# Nanobody variants against an Enterobacteriaceae DUF4222 domain-containing protein

Target, the DUF4222 domain-containing protein: MKKHSEDILDGYVIETQFRGEKSHPVCIHRVKFTNGKFALIRSVANGCFIPGTVLRREKPGWLMNNANINLLPFEYISEIESERRFQED

Starting nanobody, numbered sequentially along the chain: QLQLVESGGGLVQAGGSMRLSCAASGSLSRHAMGWHRQAPGKQRELVAAIIGETTNYDDSVKGRFTISRDNTKNTVYLQMNSLKVEDTAVYYCARKGGGADGPTYWGQGTQVTVSS

This is the structural model for those sequences.
Amino acid sequence: MKKHSEDILDGYVIETQFRGEKSHPVCIHRVKFTNGKFALIRSVANGCFIPGTVLRREKPGWLMNNANINLLPFEYISEIESERRFQED
Amino acid sequence: QLQLVESGGGLVQAGGSMRLSCAASGSLSRHAMGWHRQAPGKQRELVAAIIGETTNYDDSVKGRFTISRDNTKNTVYLQMNSLKVEDTAVYYCARKGGGADGPTYWGQGTQVTVSS
Repeated sequence: MKKHSEDILDGYVIETQFRGEKSHPVCIHRVKFTNGKFALIRSVANGCFIPGTVLRREKPGWLMNNANINLLPFEYISEIESERRFQED
Repeated sequence: QLQLVESGGGLVQAGGSMRLSCAASGSLSRHAMGWHRQAPGKQRELVAAIIGETTNYDDSVKGRFTISRDNTKNTVYLQMNSLKVEDTAVYYCARKGGGADGPTYWGQGTQVTVSS
């Protein structure tokens, strides 16, 4: 039985931080979703998301700028947890 | 507390070039940085942004403006070429803040005036 498999879920990148060593630079993104949840999403350095970027859920994947994009695994977390983890690391 | 100070603005003829600098009182290497501008009577708008190796530009300046950074000097630059009268605005350097609704850090701005 399918639940709203075609529901639109948008994630808004509200903060980004560049991290990592020169040979393995990464970005960490704090993302707020329209369902009220948050996430920390990592990316490789040449694929960082600028704050204000919208990631749209379009199962089975995600879109950015109307193009398919693969996101590294992440979990949905609360706003407070996202803030704590983003600031501490 | 982080301070951002813009410099390099002034009067320039249409078709000319200008480089803006934004000096920071602390490290910028981990942060998204942006240049915004506000023309008289208009809302402040993003012009260019940089994070890590990623850059993004407003369509109106793409191909003419280049954002860059020198992390050893804690400085961000905006090279502006082929300037148009429509580029006249106060230009602000910005760093996105930490925390969910934390403030964006803004400089005081530098005026760019492009004369025809």

All structures and binding outcomes came from computational predictions of the complex, not from measurement.

## CDR3 beside target Glu15

The first design carried Gly99Tyr, at a CDR3 glycine whose backbone hydrogen-bonded to target Glu15. It was predicted to perform worse than the starting nanobody, which remained the reference. The tyrosine could not be placed reliably, so the cause was unclear.

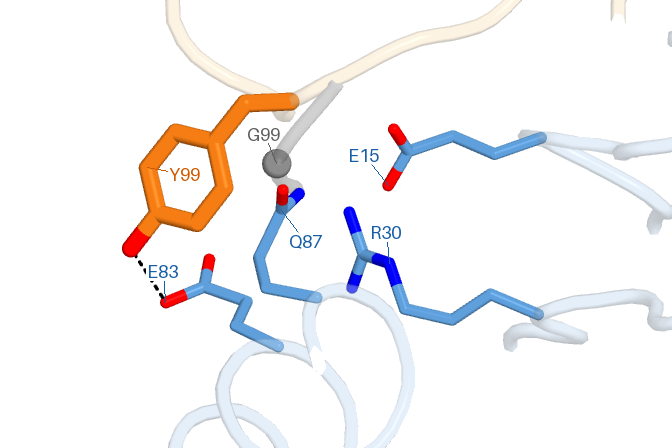
Gly99Tyr near target Glu15 and Arg30, with the old side chain in gray, the new one in orange and target residues in blue. Dashes in these pictures mark polar contacts in a single prediction; the text follows the consensus of the predictions, so the two can differ.

## CDR2 and CDR1 at the target's Ala45–Pro51 loop and Phe18 strand

Glu53Gly removed a CDR2 side chain that only grazed target Ala45 and Asn46. Predicted binding held steady, and the reference was kept. Gly53 formed a backbone-to-backbone hydrogen bond with target Ala45, and the glutamate side chain appeared dispensable.

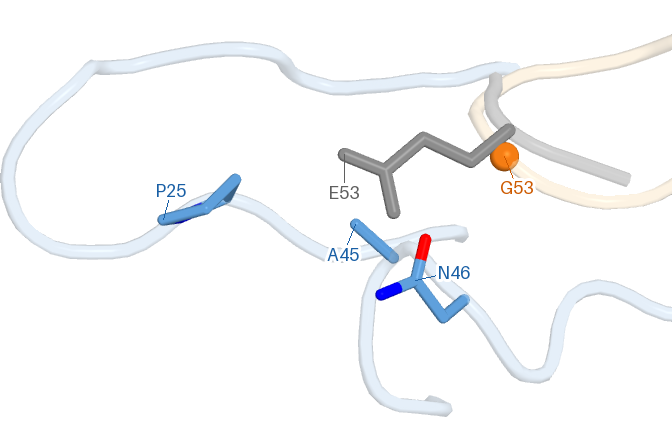
Glu53Gly near target Pro25, Ala45 and Asn46.

Gly52Arg replaced a CDR2 glycine in marginal contact with target Phe18. According to the model, it probably impaired recognition. No dependable binding geometry emerged, but the position may lack room for a long side chain.

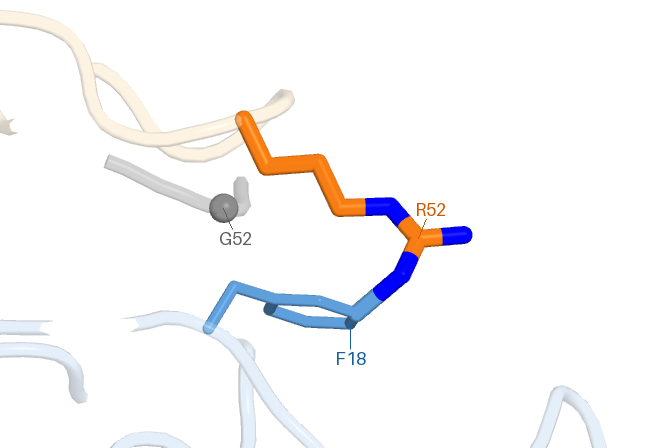
Gly52Arg beside target Phe18.

Thr54Ala changed a threonine that hydrogen-bonded to the backbone of target Cys48 and lay against Cys48 and Ile50. The result was a decline in predicted binding. The alanine's contacts were uncertain, although loss of the hydroxyl was a plausible cause.

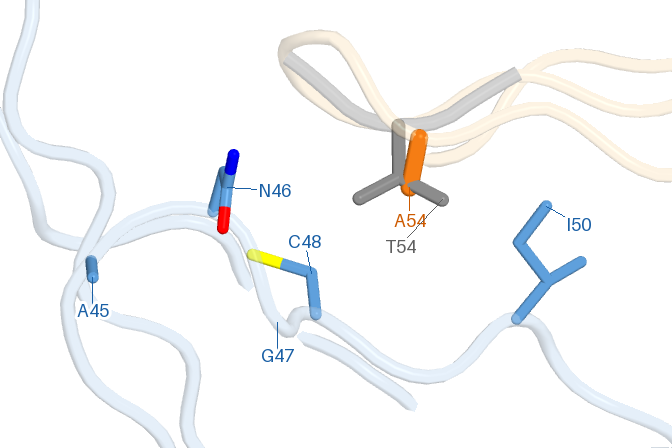
Thr54Ala near target Ala45 through Cys48 and Ile50.

Arg30Tyr altered a CDR1 arginine that rested on and hydrogen-bonded to target Gln17, paired backbones with Phe18 and lay near the like-charged Arg19. The mutation impaired modelled binding. No reliable placement was found, but a rigid ring may fit along Gln17 less well than flexible arginine.

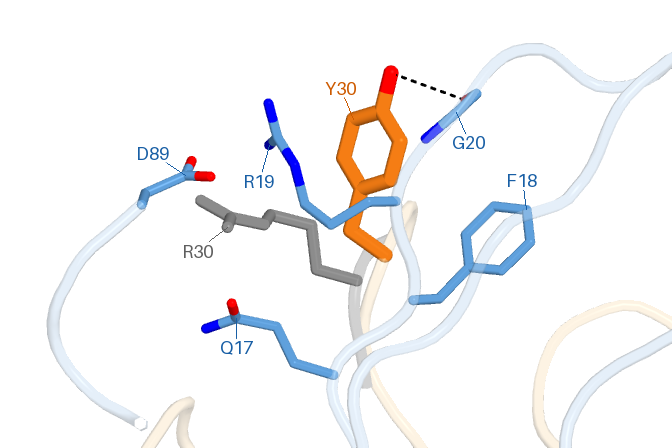
Arg30Tyr near target Gln17, Phe18 and Arg19.

## CDR3 at target Ile14 and Glu15

Gly102Tyr added a ring at a CDR3 position with no consistent target contact. This design was predicted to outperform the reference and replaced it. Tyr102 lay against target Ile14, Glu15 and Arg30 and hydrogen-bonded to that arginine, so covering unused surface probably helped.

The nanobody also shifted. Its Thr54 gained hydrogen bonds to the backbone of target Asn46 and Gly47, and its Gly98 paired backbones with target Ile14. Binder Ile51 and Thr54 lost their packing against target Phe18 and Ile50, respectively.

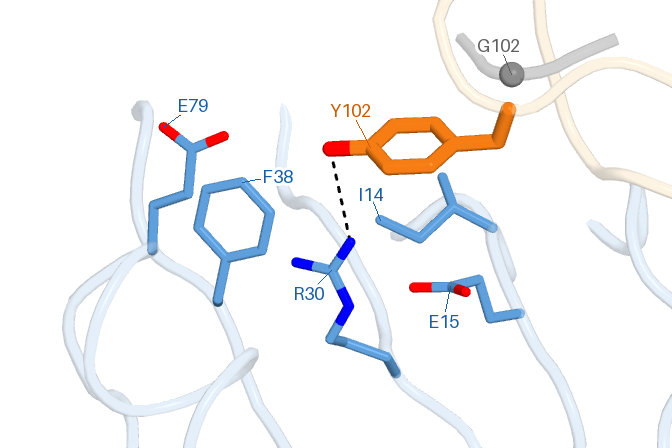
Gly102Tyr near target Ile14, Glu15 and Arg30, with the old binder superimposed on the new pose.

## Backbone contacts across the CDRs

Arg30Asn shortened the CDR1 arginine, which still met target Gln17 and Phe18 and now formed a salt bridge with Asp89. Predicted binding weakened sharply. The new contacts were unresolved, but a short, neutral asparagine probably could not replace arginine's reach or charge.

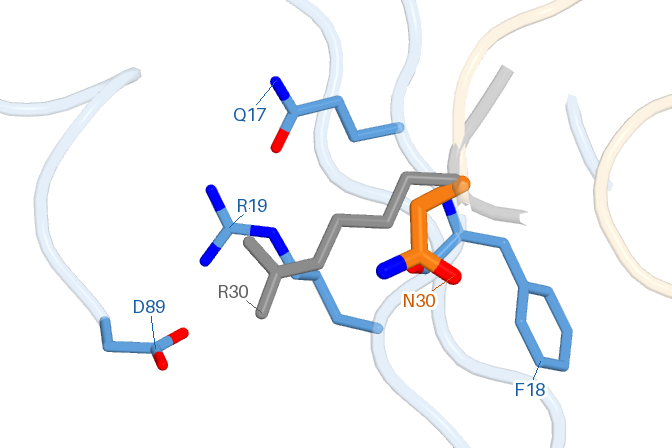
Arg30Asn near target Gln17, Phe18 and Asp89.

The next design combined Thr54Glu and Lys96Ala. Binder Thr54 had hydrogen-bonded to the target backbone from Ala45 to Cys48, while Lys96 in CDR3 only brushed target Ile50 and Pro51. In the model, the pair probably impaired recognition severely and gave no trustworthy pose. Glutamate cannot donate hydrogen bonds as threonine does, which may have mattered, but neither mutation was tested alone.

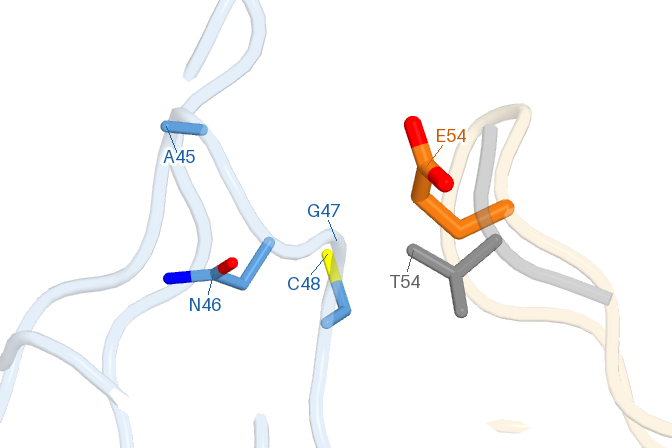
Thr54Glu beside target Ala45, Asn46, Gly47 and Cys48.

Gly97Ala and Gly98Ile changed adjacent CDR3 glycines, the first lightly touching target Ile14 and Pro51 and the second pairing backbones with Ile14. Together they brought a steep decline in predicted binding. Neither residue could be positioned with confidence. The loop's shape may have been disturbed, perhaps by a β-branched residue at position 98, though either mutation could have been responsible.

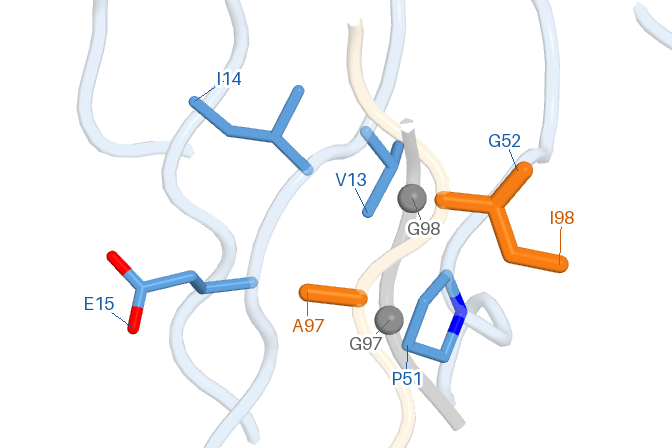
Gly97Ala and Gly98Ile near target Ile14, Glu15 and Pro51.

Arg30Tyr was then made in the Tyr102 reference, where the binder's arginine contacted target Gln17, Phe18 and Asp89. It greatly impaired computed binding. The pose was uncertain, but tyrosine could not preserve the salt bridge, which may have added to the cost.

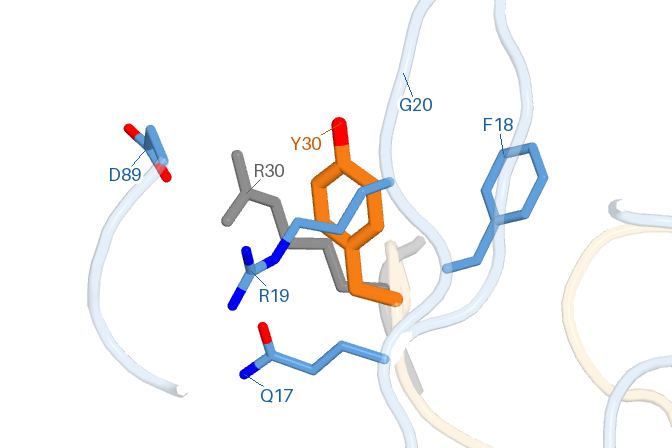
Arg30Tyr near target Gln17, Phe18 and Asp89, with the variant superimposed on the earlier design's pose.

Gly97Ile and Gly98Trp replaced the same CDR3 glycines beside target Ile14 and Pro51. The design was predicted to perform on par with the reference and was not carried forward. Ile97 made only glancing contacts, while Trp98 kept the backbone bond and lay against target Tyr12, Ile14, Pro51 and Gly52. Elsewhere, binder Arg30 gained a salt bridge with target Glu21, Ile51 exchanged packing partners, and Thr54 lost a hydrogen bond to target Ala45. Bulk was thus tolerated here, with gains and losses possibly cancelling.

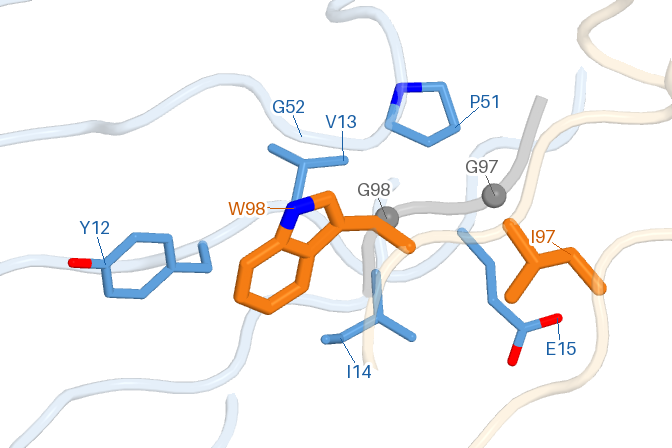
Gly97Ile and Gly98Trp near target Tyr12, Ile14 and Pro51.

## Around target Ile50 and Pro51

Lys96Ile replaced the lysine that skimmed target Ile50 and Pro51. Predicted binding improved greatly, and the design became the reference. Ile96 settled against Pro51, whose nonpolar ring probably suited a hydrophobic neighbour better than a charge that is costly to remove from water.

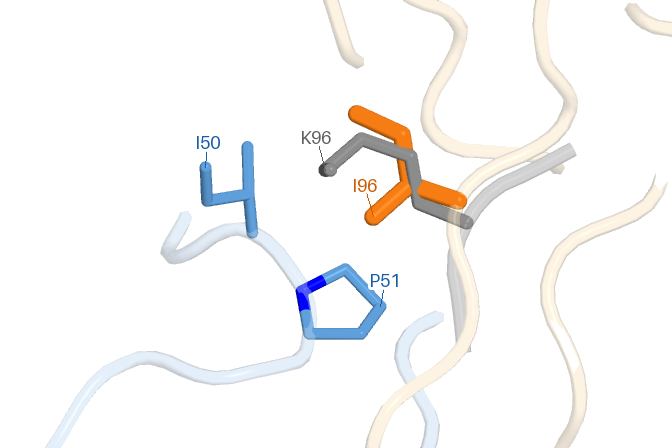
Lys96Ile beside target Ile50 and Pro51.

Ile51Val and Asn56Ile were made together in CDR2, where Ile51 had rested against target Thr16, Cys27 and Cys48 and Asn56 had scarcely reached target Ile50. The model indicated that the pair probably enhanced recognition, and both entered the reference. Val51 retained only the Cys48 contact, Ile56 packed against target Ile50, and binder Ala32 lost its packing with target Pro51. The new isoleucine pairing was a plausible source of the gain, but the two effects were not separated.

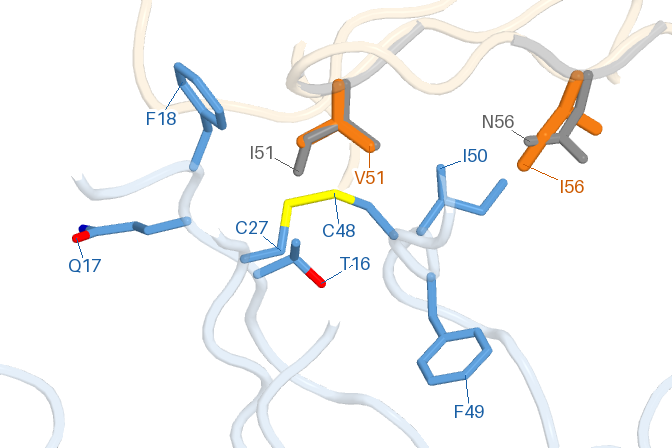
Ile51Val and Asn56Ile near target Thr16, Cys27, Cys48 and Ile50.

Arg30Lys and Ile96Arg changed the binder's arginine at target Gln17 and Phe18 and its isoleucine at target Pro51. A large decline in predicted binding followed. Lys30 kept the backbone bond to Phe18 but no longer lay against Gln17, while Arg96 touched Pro51 and hydrogen-bonded to its backbone. Lost packing at position 30, renewed charge at position 96, or both could have explained the result.

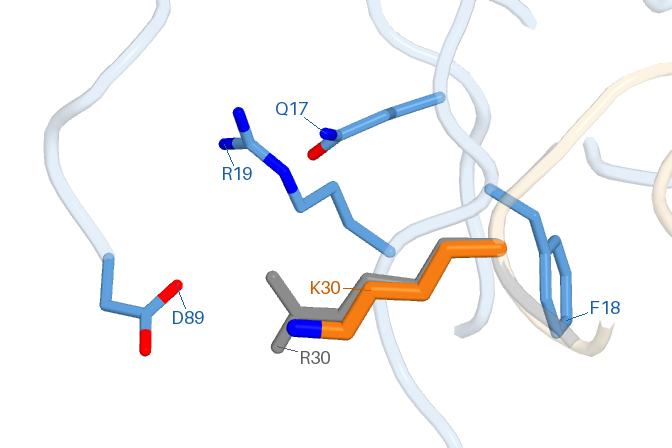
Arg30Lys near target Gln17, Phe18, Arg19 and Asp89.

## CDR2 and CDR3 along the target's Ile14–Phe18 strand

Gly52Met enlarged the CDR2 glycine, which made only faint contact with target Phe18 and Ala45. It strongly impaired predicted binding. As with arginine here, no convincing pose was obtained, suggesting tight space or a backbone shape that favors glycine.

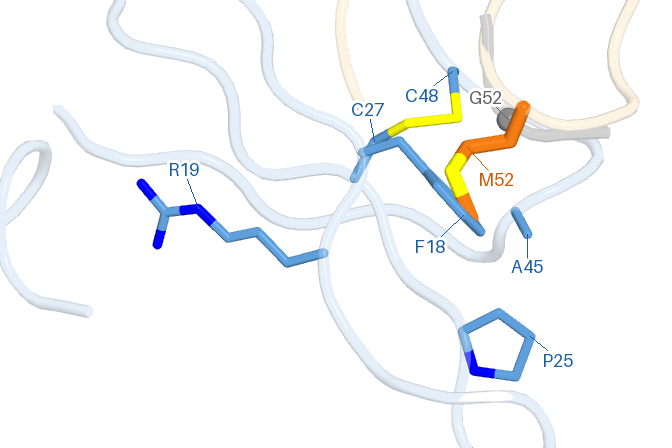
Gly52Met near target Phe18, Pro25 and Ala45, with the variant superimposed on the earlier design's pose.

Tyr102Val removed the ring that covered target Ile14, Glu15 and Arg30, along with its hydrogen bond to that arginine. The design was predicted to perform about as well as the reference, which was retained. Val102 packed against Glu15 alone, and binder Asp101 came near the like-charged target Glu79. The earlier benefit of tyrosine may therefore have depended more on having a side chain against Glu15 than on the ring or hydroxyl.

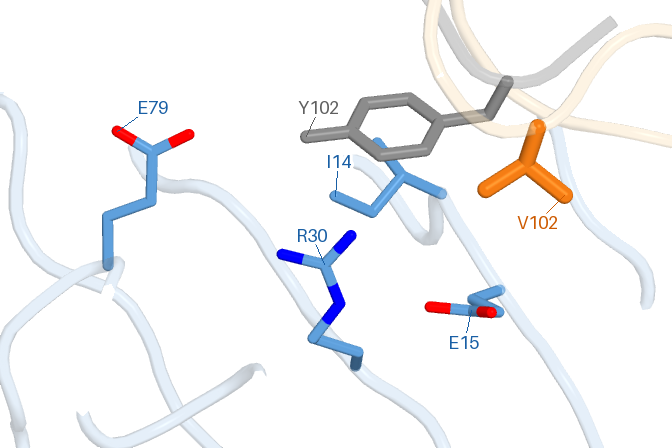
Tyr102Val near target Ile14, Glu15, Arg30 and Glu79.

## The whole interface

The best design carried Ile51Val, Asn56Ile, Lys96Ile and Gly102Tyr. It ranked far above the starting nanobody in predicted binding, and its interface was modelled with confidence.

Final sequence: QLQLVESGGGLVQAGGSMRLSCAASGSLSRHAMGWHRQAPGKQRELVAAIVGETTIYDDSVKGRFTISRDNTKNTVYLQMNSLKVEDTAVYYCARIGGGADYPTYWGQGTQVTVSS

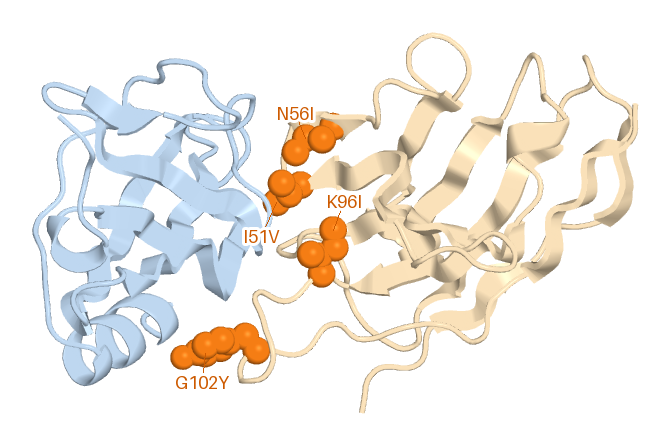
The final complex, with the target in pale blue, the binder in pale orange and side chains that differ from the start as orange spheres.

The predictions favored nonpolar side chains over target Cys48, Ile50 and Pro51. The clearest case was isoleucine at binder position 96, followed by Val51 and Ile56 as a pair, with Ala32 and Ala49 also contacting this patch. At position 102 they favored a side chain that packed against target Glu15, with tyrosine and valine serving about equally.

Around these contacts, they favored keeping binder Thr54, which hydrogen-bonded to the target backbone from Ala45 to Cys48, and binder Arg30, which lay along target Gln17 and paired backbones with Phe18. Position 98 bonded to target Ile14 through its backbone as either glycine or tryptophan.

The predictions argued against tyrosine or asparagine at binder position 30, long side chains at 52, alanine at 54 and tyrosine at 99, and probably against positive charge at 96. They also disfavored the pairs Thr54Glu with Lys96Ala, Gly97Ala with Gly98Ile, and Arg30Lys with Ile96Arg.